Scientist: An isoleucine on a loop of the target lies against both the framework and the CDRs of this nanobody. The target is a DUF4176 domain-containing protein from an unclassified Sarcina, possibly just one domain of it.

Target sequence: MGNRMRFHGLLPIGSVVRIGDVKKRLLIIGRVQRKAGEEDLHDYCSVPFPEGYLDGDHLIFHDHSDITYICRVGYINDAEMDLQRRLEAFLQEKKG

Starting nanobody: EVQLVESGGGLVQAGGSLRLSCVASGITLEFYLMAWYRQPPGNERDWVATIFQEQLNYADSVKGRFTVSRDNAKNTLYLQMNSLEPEDTATYYCWDWNNGIWGQGTLVTVSS

Structure prediction before any mutation:
């Protein structure tokens, strides 16, 4: 079932979202990140909004499917979309 | 279930105009990050434009010629394409960024 899904475009860094049923807003600062001590890649690494980066213990790793609300979309231009293409290619190389 | 249906493609001479439509069901477009992409023959899909509420962004290759807009009452996304060039020939897709859903596409052919 799982390996046939195409990777979907990720939100740009700078986007502000909510995940699950939590009302606290998160600011996306990284994409395709591995949490230290884990093997799985996550779609996003975020920090609390509006606090921002505090330290490594306050980083929130989550996936696109966890997002339940988009408050603001980050900046999008050709450079961002070029990175999206590179991220898609990287993720396709990491089969299974 | 989310569905996106594109229409409005066709054959047009260079310098001409077309307006593409994307009718959505299963989502309210106003609250979603939506995009237009295009896939030229034999090439990968390229981003064209995005819209989220009042946030609009365009690829440099289409700025000033293409305009994305939304009609909330019809739950329909539009792409107005002016000053078309042969390099604009592609299948155009509407895309729901949040759910990862593509429409079926509509073919635009720009003849010289």
């Amino acid at each position: 079932m799982g390996n046939r899904m195409r990777f979907h475009g990720l939100l740009p860094i700078g986007s502000v979202v909510r995940i699950g049923d939590v009302k606290k807003r998160l600011l996306i600062i990284g994409r395709v990140q591995r949490k230290a001590g884990e093997e799985d890649l996550h779609d996003y690494c975020s920090v609390p909004f509006p606090e921002g980066y505090l330290d490594g213990d306050h980083l929130i790793f989550h996936d696109h499917s966890d997002i339940t609300y988009i408050c603001r979309v980050g900046y999008i231009n050709d450079a961002e979309m070029d990175l999206q293409r590179r991220l898609e290619a990287f993720l396709q190389e990491k089969k299974g | 279930e989310v569905q996106l249906v594109e229409s409005g493609g066709g054959l047009v001479q260079a310098g001409g105009s077309l307006r593409l439509s994307c009718v959505a069901s299963g989502i309210t477009l106003e609250f979603y990050l939506m995009a237009w992409y295009r896939q030229p023959p034999g090439n990968e899909r390229d981003w064209v434009a995005t819209i989220f509420q009042e946030q609009l962004n365009y690829a440099d290759s289409v700025k000033g010629r293409f305009t994305v807009s939304r009609d909330n009452a019809k739950n329909t996304l539009y792409l107005q394409m002016n000053s078309l060039e042969p390099e604009d020939t592609a299948t155009y897709y509407c895309w729901d960024w949040n759910n990862g859903i593509w429409g079926q596409g509509t073919l635009v052919t720009v003849s010289s």

Colleague: That is the target's I76, touched by the binder's W47, T50, N57 and W97, with numbering running sequentially along each chain. All structures and binding outcomes here are computed predictions, not assay measurements.

Scientist: What does G to E at position 100 do? The binder's CDR3 glycine only grazes the target's H8.

Colleague: It is predicted to be neutral. The glutamate rests against H8 to no evident advantage, so the starting design stays.

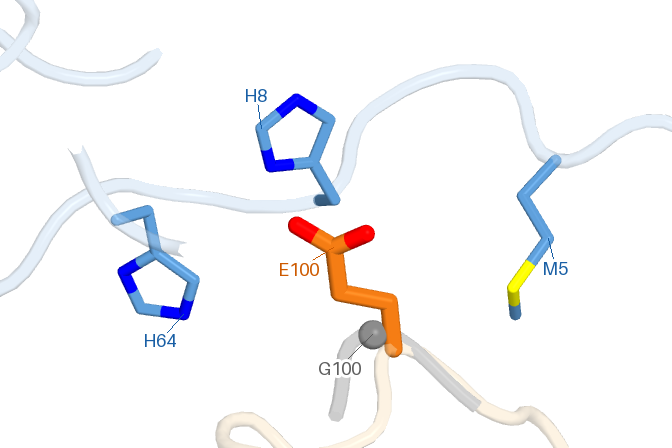
G to E at position 100 near the target's M5, H8 and H64, with the old side chain gray, the new one orange and target residues blue. In every panel, a dashed line is a polar contact in that particular model; only those that persist from model to model count as bonds in the text.

Scientist: In CDR2, F52 lies against the target's I70 and V73. What about F to Q at position 52?

Colleague: That variant comes out behind in the prediction. Glutamine keeps V73 but loses I70, though the binder's Q55 gains a hydrogen bond to the target's R72. A polar amide probably covers this hydrophobic patch poorly.

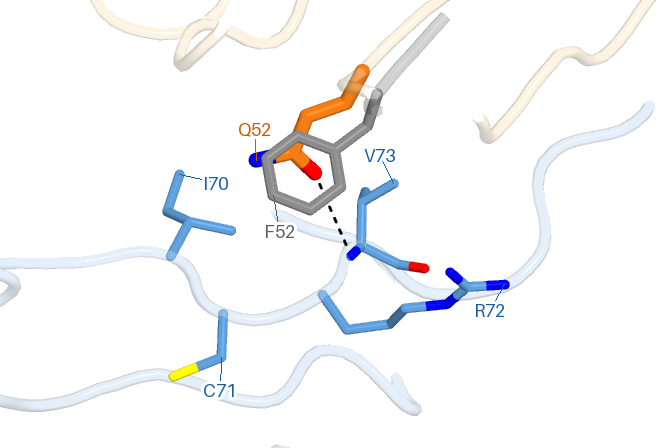
F to Q at position 52, with the target's I70, C71, R72 and V73.

Scientist: And F to L at position 52, replacing the same ring?

Colleague: It underperforms in silico. Leucine touches the target's R72 and V73 but misses I70. The binder's L33 picks up I70, and its R45 backbone bonds to the target's R85, yet neither compensates. Hydrophobicity alone seems insufficient.

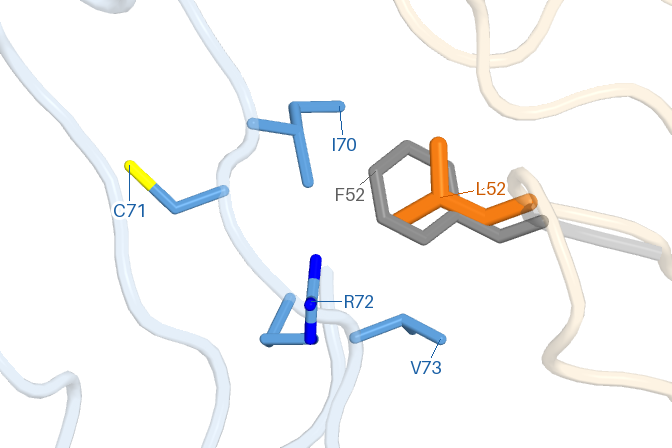
F to L at position 52, beside target residues I70 to V73.

Scientist: Take L to I at position 33 with W to H at position 95. The old residues contact the target's V73 and H8, respectively.

Colleague: The pair comes out level. Isoleucine keeps V73, while histidine has no lasting contact, hinting that the tryptophan's contact is dispensable. Neither replacement is kept.

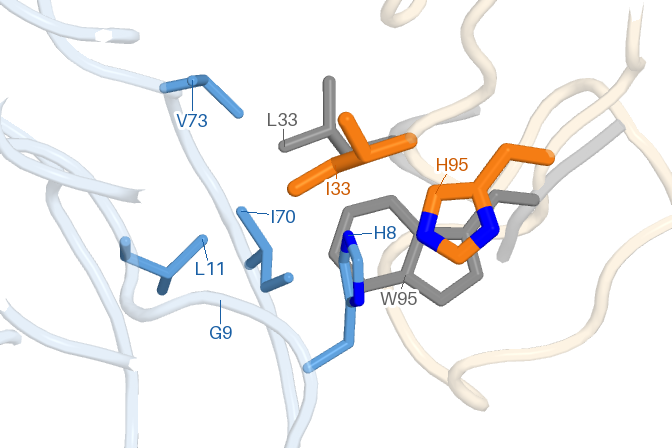
L to I at position 33 and W to H at position 95, with the target's H8, I70 and V73.

Scientist: The backbone of the binder's N98 hydrogen-bonds to the target's H64. How does N to L at position 98 fare?

Colleague: It is predicted to be beneficial and gives the best design so far. The backbone bond survives, and leucine adds packing against the target's H64 and I67. That nonpolar contact probably explains the gain.

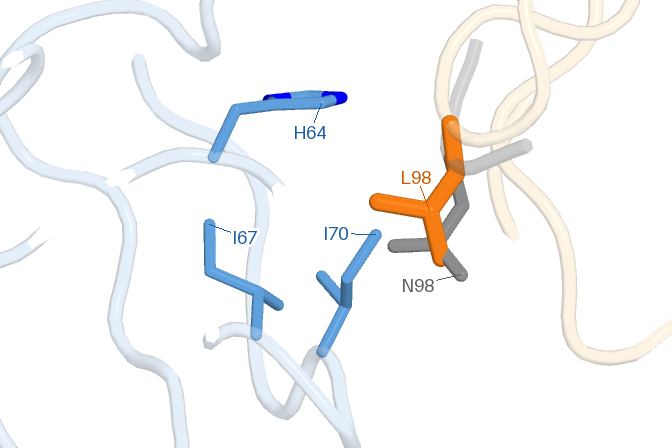
N to L at position 98, with the target's H64, I67 and I70.

Scientist: Now W to S at position 97 with N to Y at position 99. W97 bonds to the backbone of the target's G9 and L10 and touches both, plus I76 and M81. N99 just brushes the target's H8.

Colleague: This falls far behind the best design so far in the prediction. The binder shifts, serine and tyrosine merely skim the target's F7 and M5, and L98 loses its bond to H64. A new salt bridge from the binder's E54 to the target's R72 cannot rescue it. Losing the large ring is a plausible cause, but the two replacements aren't separated.

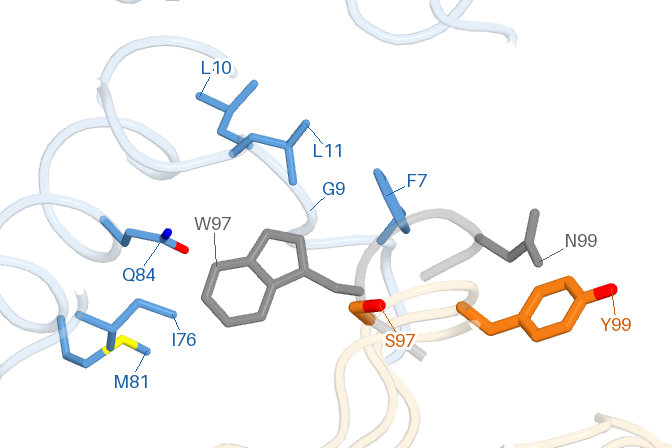
W to S at position 97 and N to Y at position 99, with the target's F7, G9, L10, I76 and M81.

Scientist: What about W to Y at position 97 alone, starting from those same tryptophan contacts?

Colleague: It outperforms in silico and is carried forward alongside L98. Tyrosine lies against the target's G9, and its backbone bonds to H64. A smaller ring may let the loop settle better, but with several contacts gone, the structure doesn't readily explain the gain.

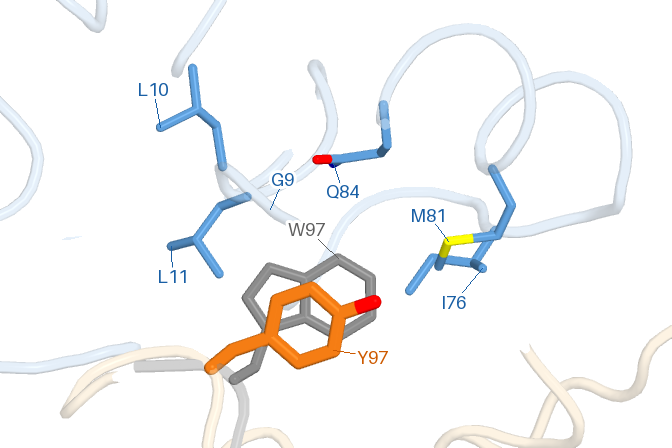
W to Y at position 97, with the target's G9, L10, I76 and M81.

Scientist: In this design, the binder's F52 touches the target's I70, C71 and V73. What happens with F to I at position 52?

Colleague: It is predicted to be strongly deleterious. No reliable binding arrangement emerges, so there are no contacts to interpret. A side chain that branches near the backbone may be a poor substitute for a flat ring.

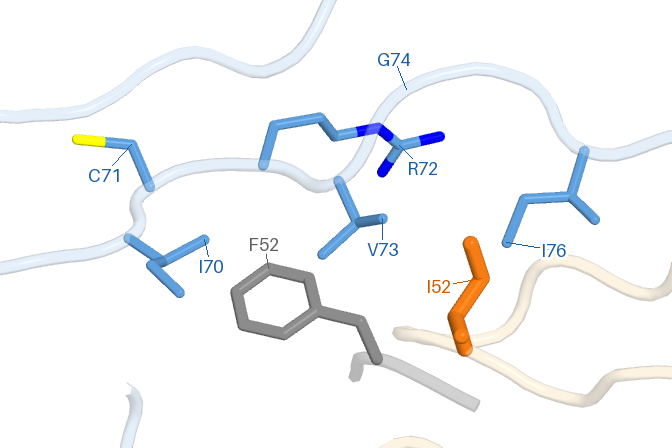
F to I at position 52, with the target's I70, C71, V73 and I76.

Scientist: The binder's G100 now has no stable contact. How about G to K at position 100?

Colleague: The prediction is essentially unchanged. Lysine reaches the target's F7 and H64 but finds no charged partner, and glycine stays.

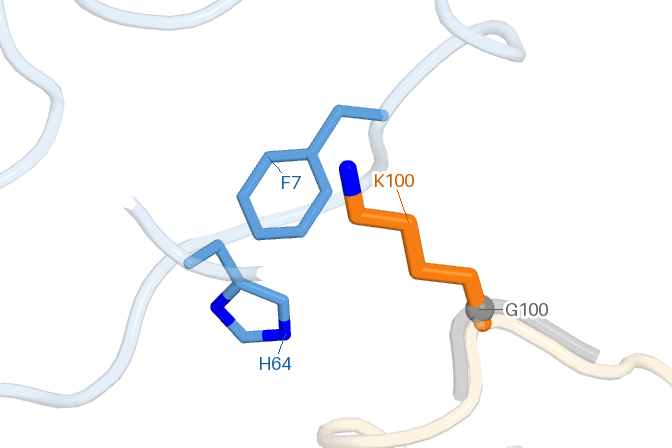
G to K at position 100, near the target's F7 and H64.

Scientist: Suppose G to K at position 100 comes with N to A at position 57. The glycine is free, while N57 touches the target's I76 and bonds to its backbone.

Colleague: That is predicted to be neutral and isn't kept. Alanine holds the I76 contact without the hydrogen bond, suggesting that bond is not essential. Lysine touches the target's H8 and H64.

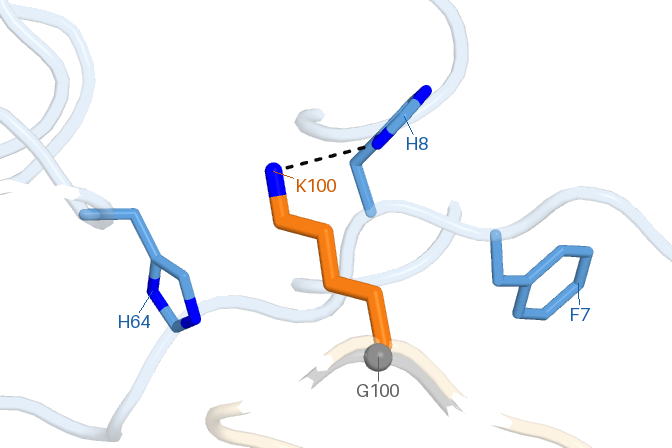
G to K at position 100, with the target's F7, H8 and H64.

Scientist: The binder's W95 now rests on the target's F7. What does W to V at position 95 do?

Colleague: It comes out about even, so tryptophan stays. Valine makes no steady contact, but the binder's Y97 trades its H64 bond for packing on the target's M81 and Q84 and a hydrogen bond to Q84. The binder's F52 loses C71, and its D46 loses a salt bridge to the target's R85. Gains and losses may cancel.

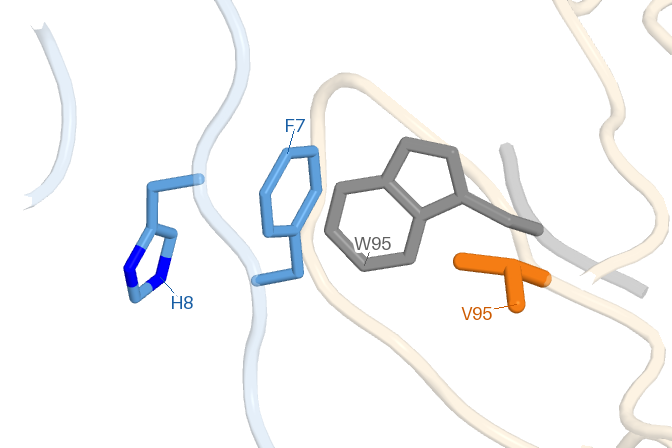
W to V at position 95, with the target's F7 and H8.

Scientist: And F to Y at position 52, where the ring covers the target's I70, C71 and V73?

Colleague: Tyrosine underperforms in silico. It retains I70 and V73 and bonds to the I70 backbone, but loses C71. Accommodating the hydroxyl may cost more than the bond returns.

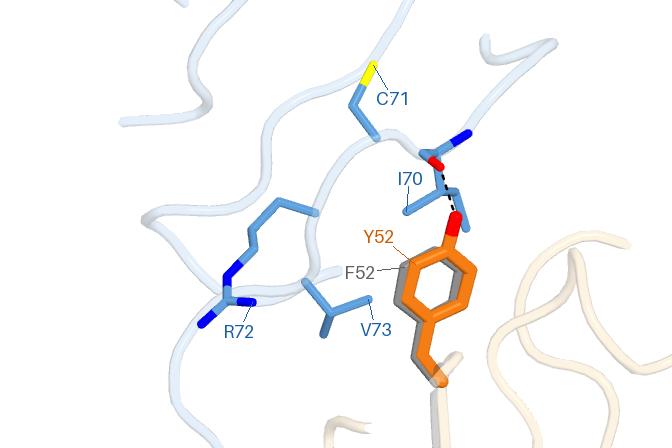
F to Y at position 52, against target residues I70 to V73.

Scientist: What about M to L at position 34 with G to K at position 100? Neither old residue steadily touches the target.

Colleague: The prediction shows no real change, and neither is adopted. Leucine also makes no lasting contact, while lysine lies against the target's H64, again without a salt bridge.

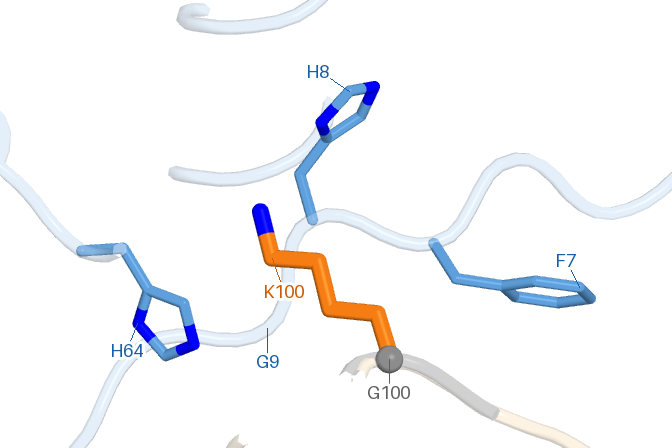
G to K at position 100, with the target's F7, H8, G9 and H64.

Scientist: Consider W to V at position 95 with G to K at position 100. The tryptophan touches the target's F7, and the glycine has no steady partner.

Colleague: Together they come out ahead in the prediction, giving the best design so far. The binder shifts, and K100 lies against the target's H8 and forms a salt bridge with E88. V95 makes no steady contact. As with valine alone, Y97 gains M81 and Q84, while the R85 bridge and C71 contact disappear; Y97 also leaves G9. Each replacement alone is neutral, so I infer that removing the bulky tryptophan lets lysine reach the target's glutamate.

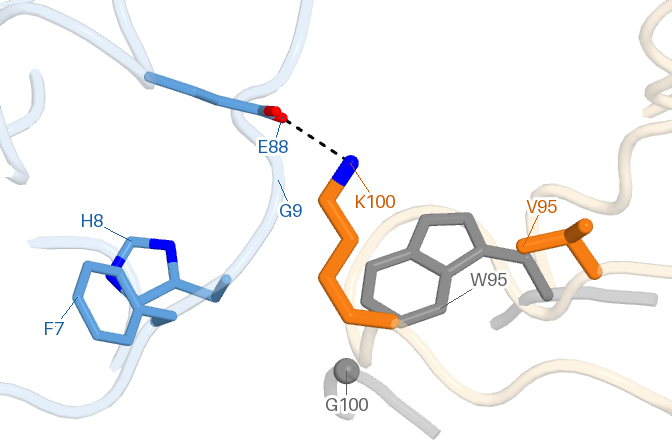
G to K at position 100 and W to V at position 95, with the target's F7, H8, G9 and E88.

Scientist: The binder's A59 lightly touches the target's D78. How does A to Y at position 59 fare?

Colleague: It underperforms badly in silico. Tyrosine presses against D78, while the binder's N57 and Y97 lose hydrogen bonds to the target's I76 backbone and E88, respectively. The added bulk probably nudges the interface out of alignment.

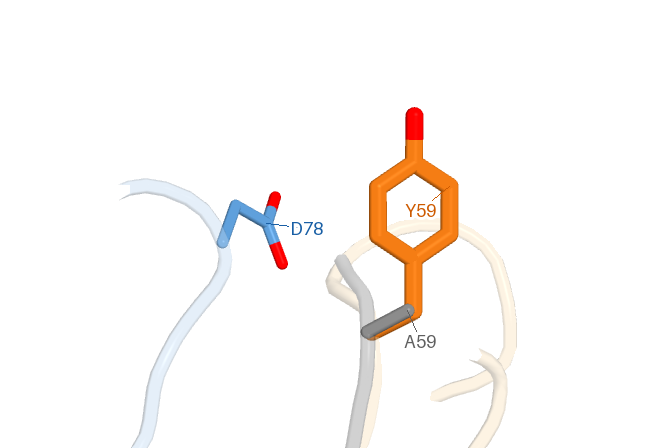
A to Y at position 59, beside the target's D78.

Scientist: L98 now nestles against the target's G9, L10, L11 and H64, with a backbone-to-backbone bond to G9. What about L to Y at position 98?

Colleague: That is predicted to be severely deleterious. Tyrosine touches the target's F7 instead, while the binder's L33 loses V73 and Y97 loses its E88 bond. The ring seems too large for the space leucine fills.

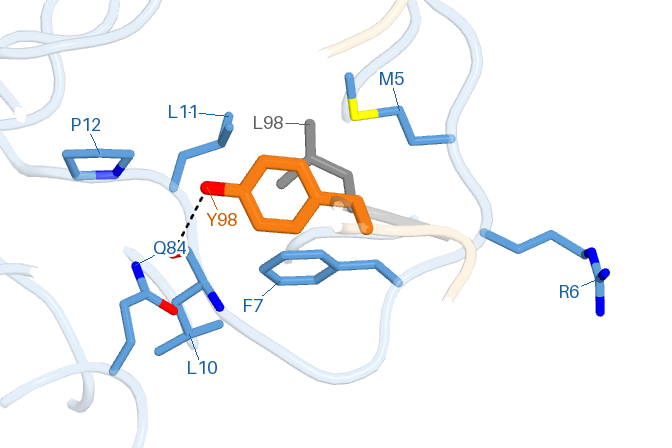
L to Y at position 98, with the target's F7, L10 and L11.

Scientist: Which design is best overall?

Colleague: The one with V95, Y97, L98 and K100. It comes out far ahead of the start in the prediction, with a confidently modelled interface.

Final nanobody: EVQLVESGGGLVQAGGSLRLSCVASGITLEFYLMAWYRQPPGNERDWVATIFQEQLNYADSVKGRFTVSRDNAKNTLYLQMNSLEPEDTATYYCVDYLNKIWGQGTLVTVSS

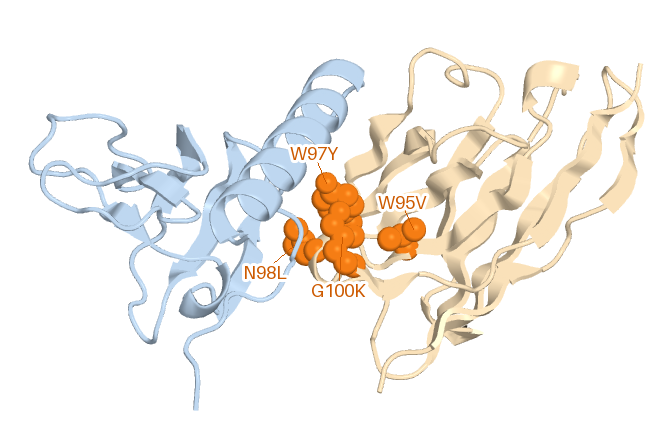
The final complex, with the target pale blue, the binder pale orange and side chains that differ from the start as orange spheres.

Scientist: So what does this target want from a binder?

Colleague: The predictions favor phenylalanine at binder position 52, covering the target's I70 and V73. Around it, the binder's L33, W47, T50 and N57 surround the target's I76, Q55 bonds to the V73 backbone, and D60 meets D78 through a backbone bond despite their like charges.

In CDR3, they favor tyrosine at 97, bonding to the target's Q84 and E88, and leucine at 98, fitted against G9 to L11 and H64. Lysine at 100 pairs with E88 and helps when the smaller valine occupies 95. They disfavor glutamine, leucine, isoleucine or tyrosine at 52, tyrosine's bulk at 59 or 98, and serine at 97 combined with tyrosine at 99.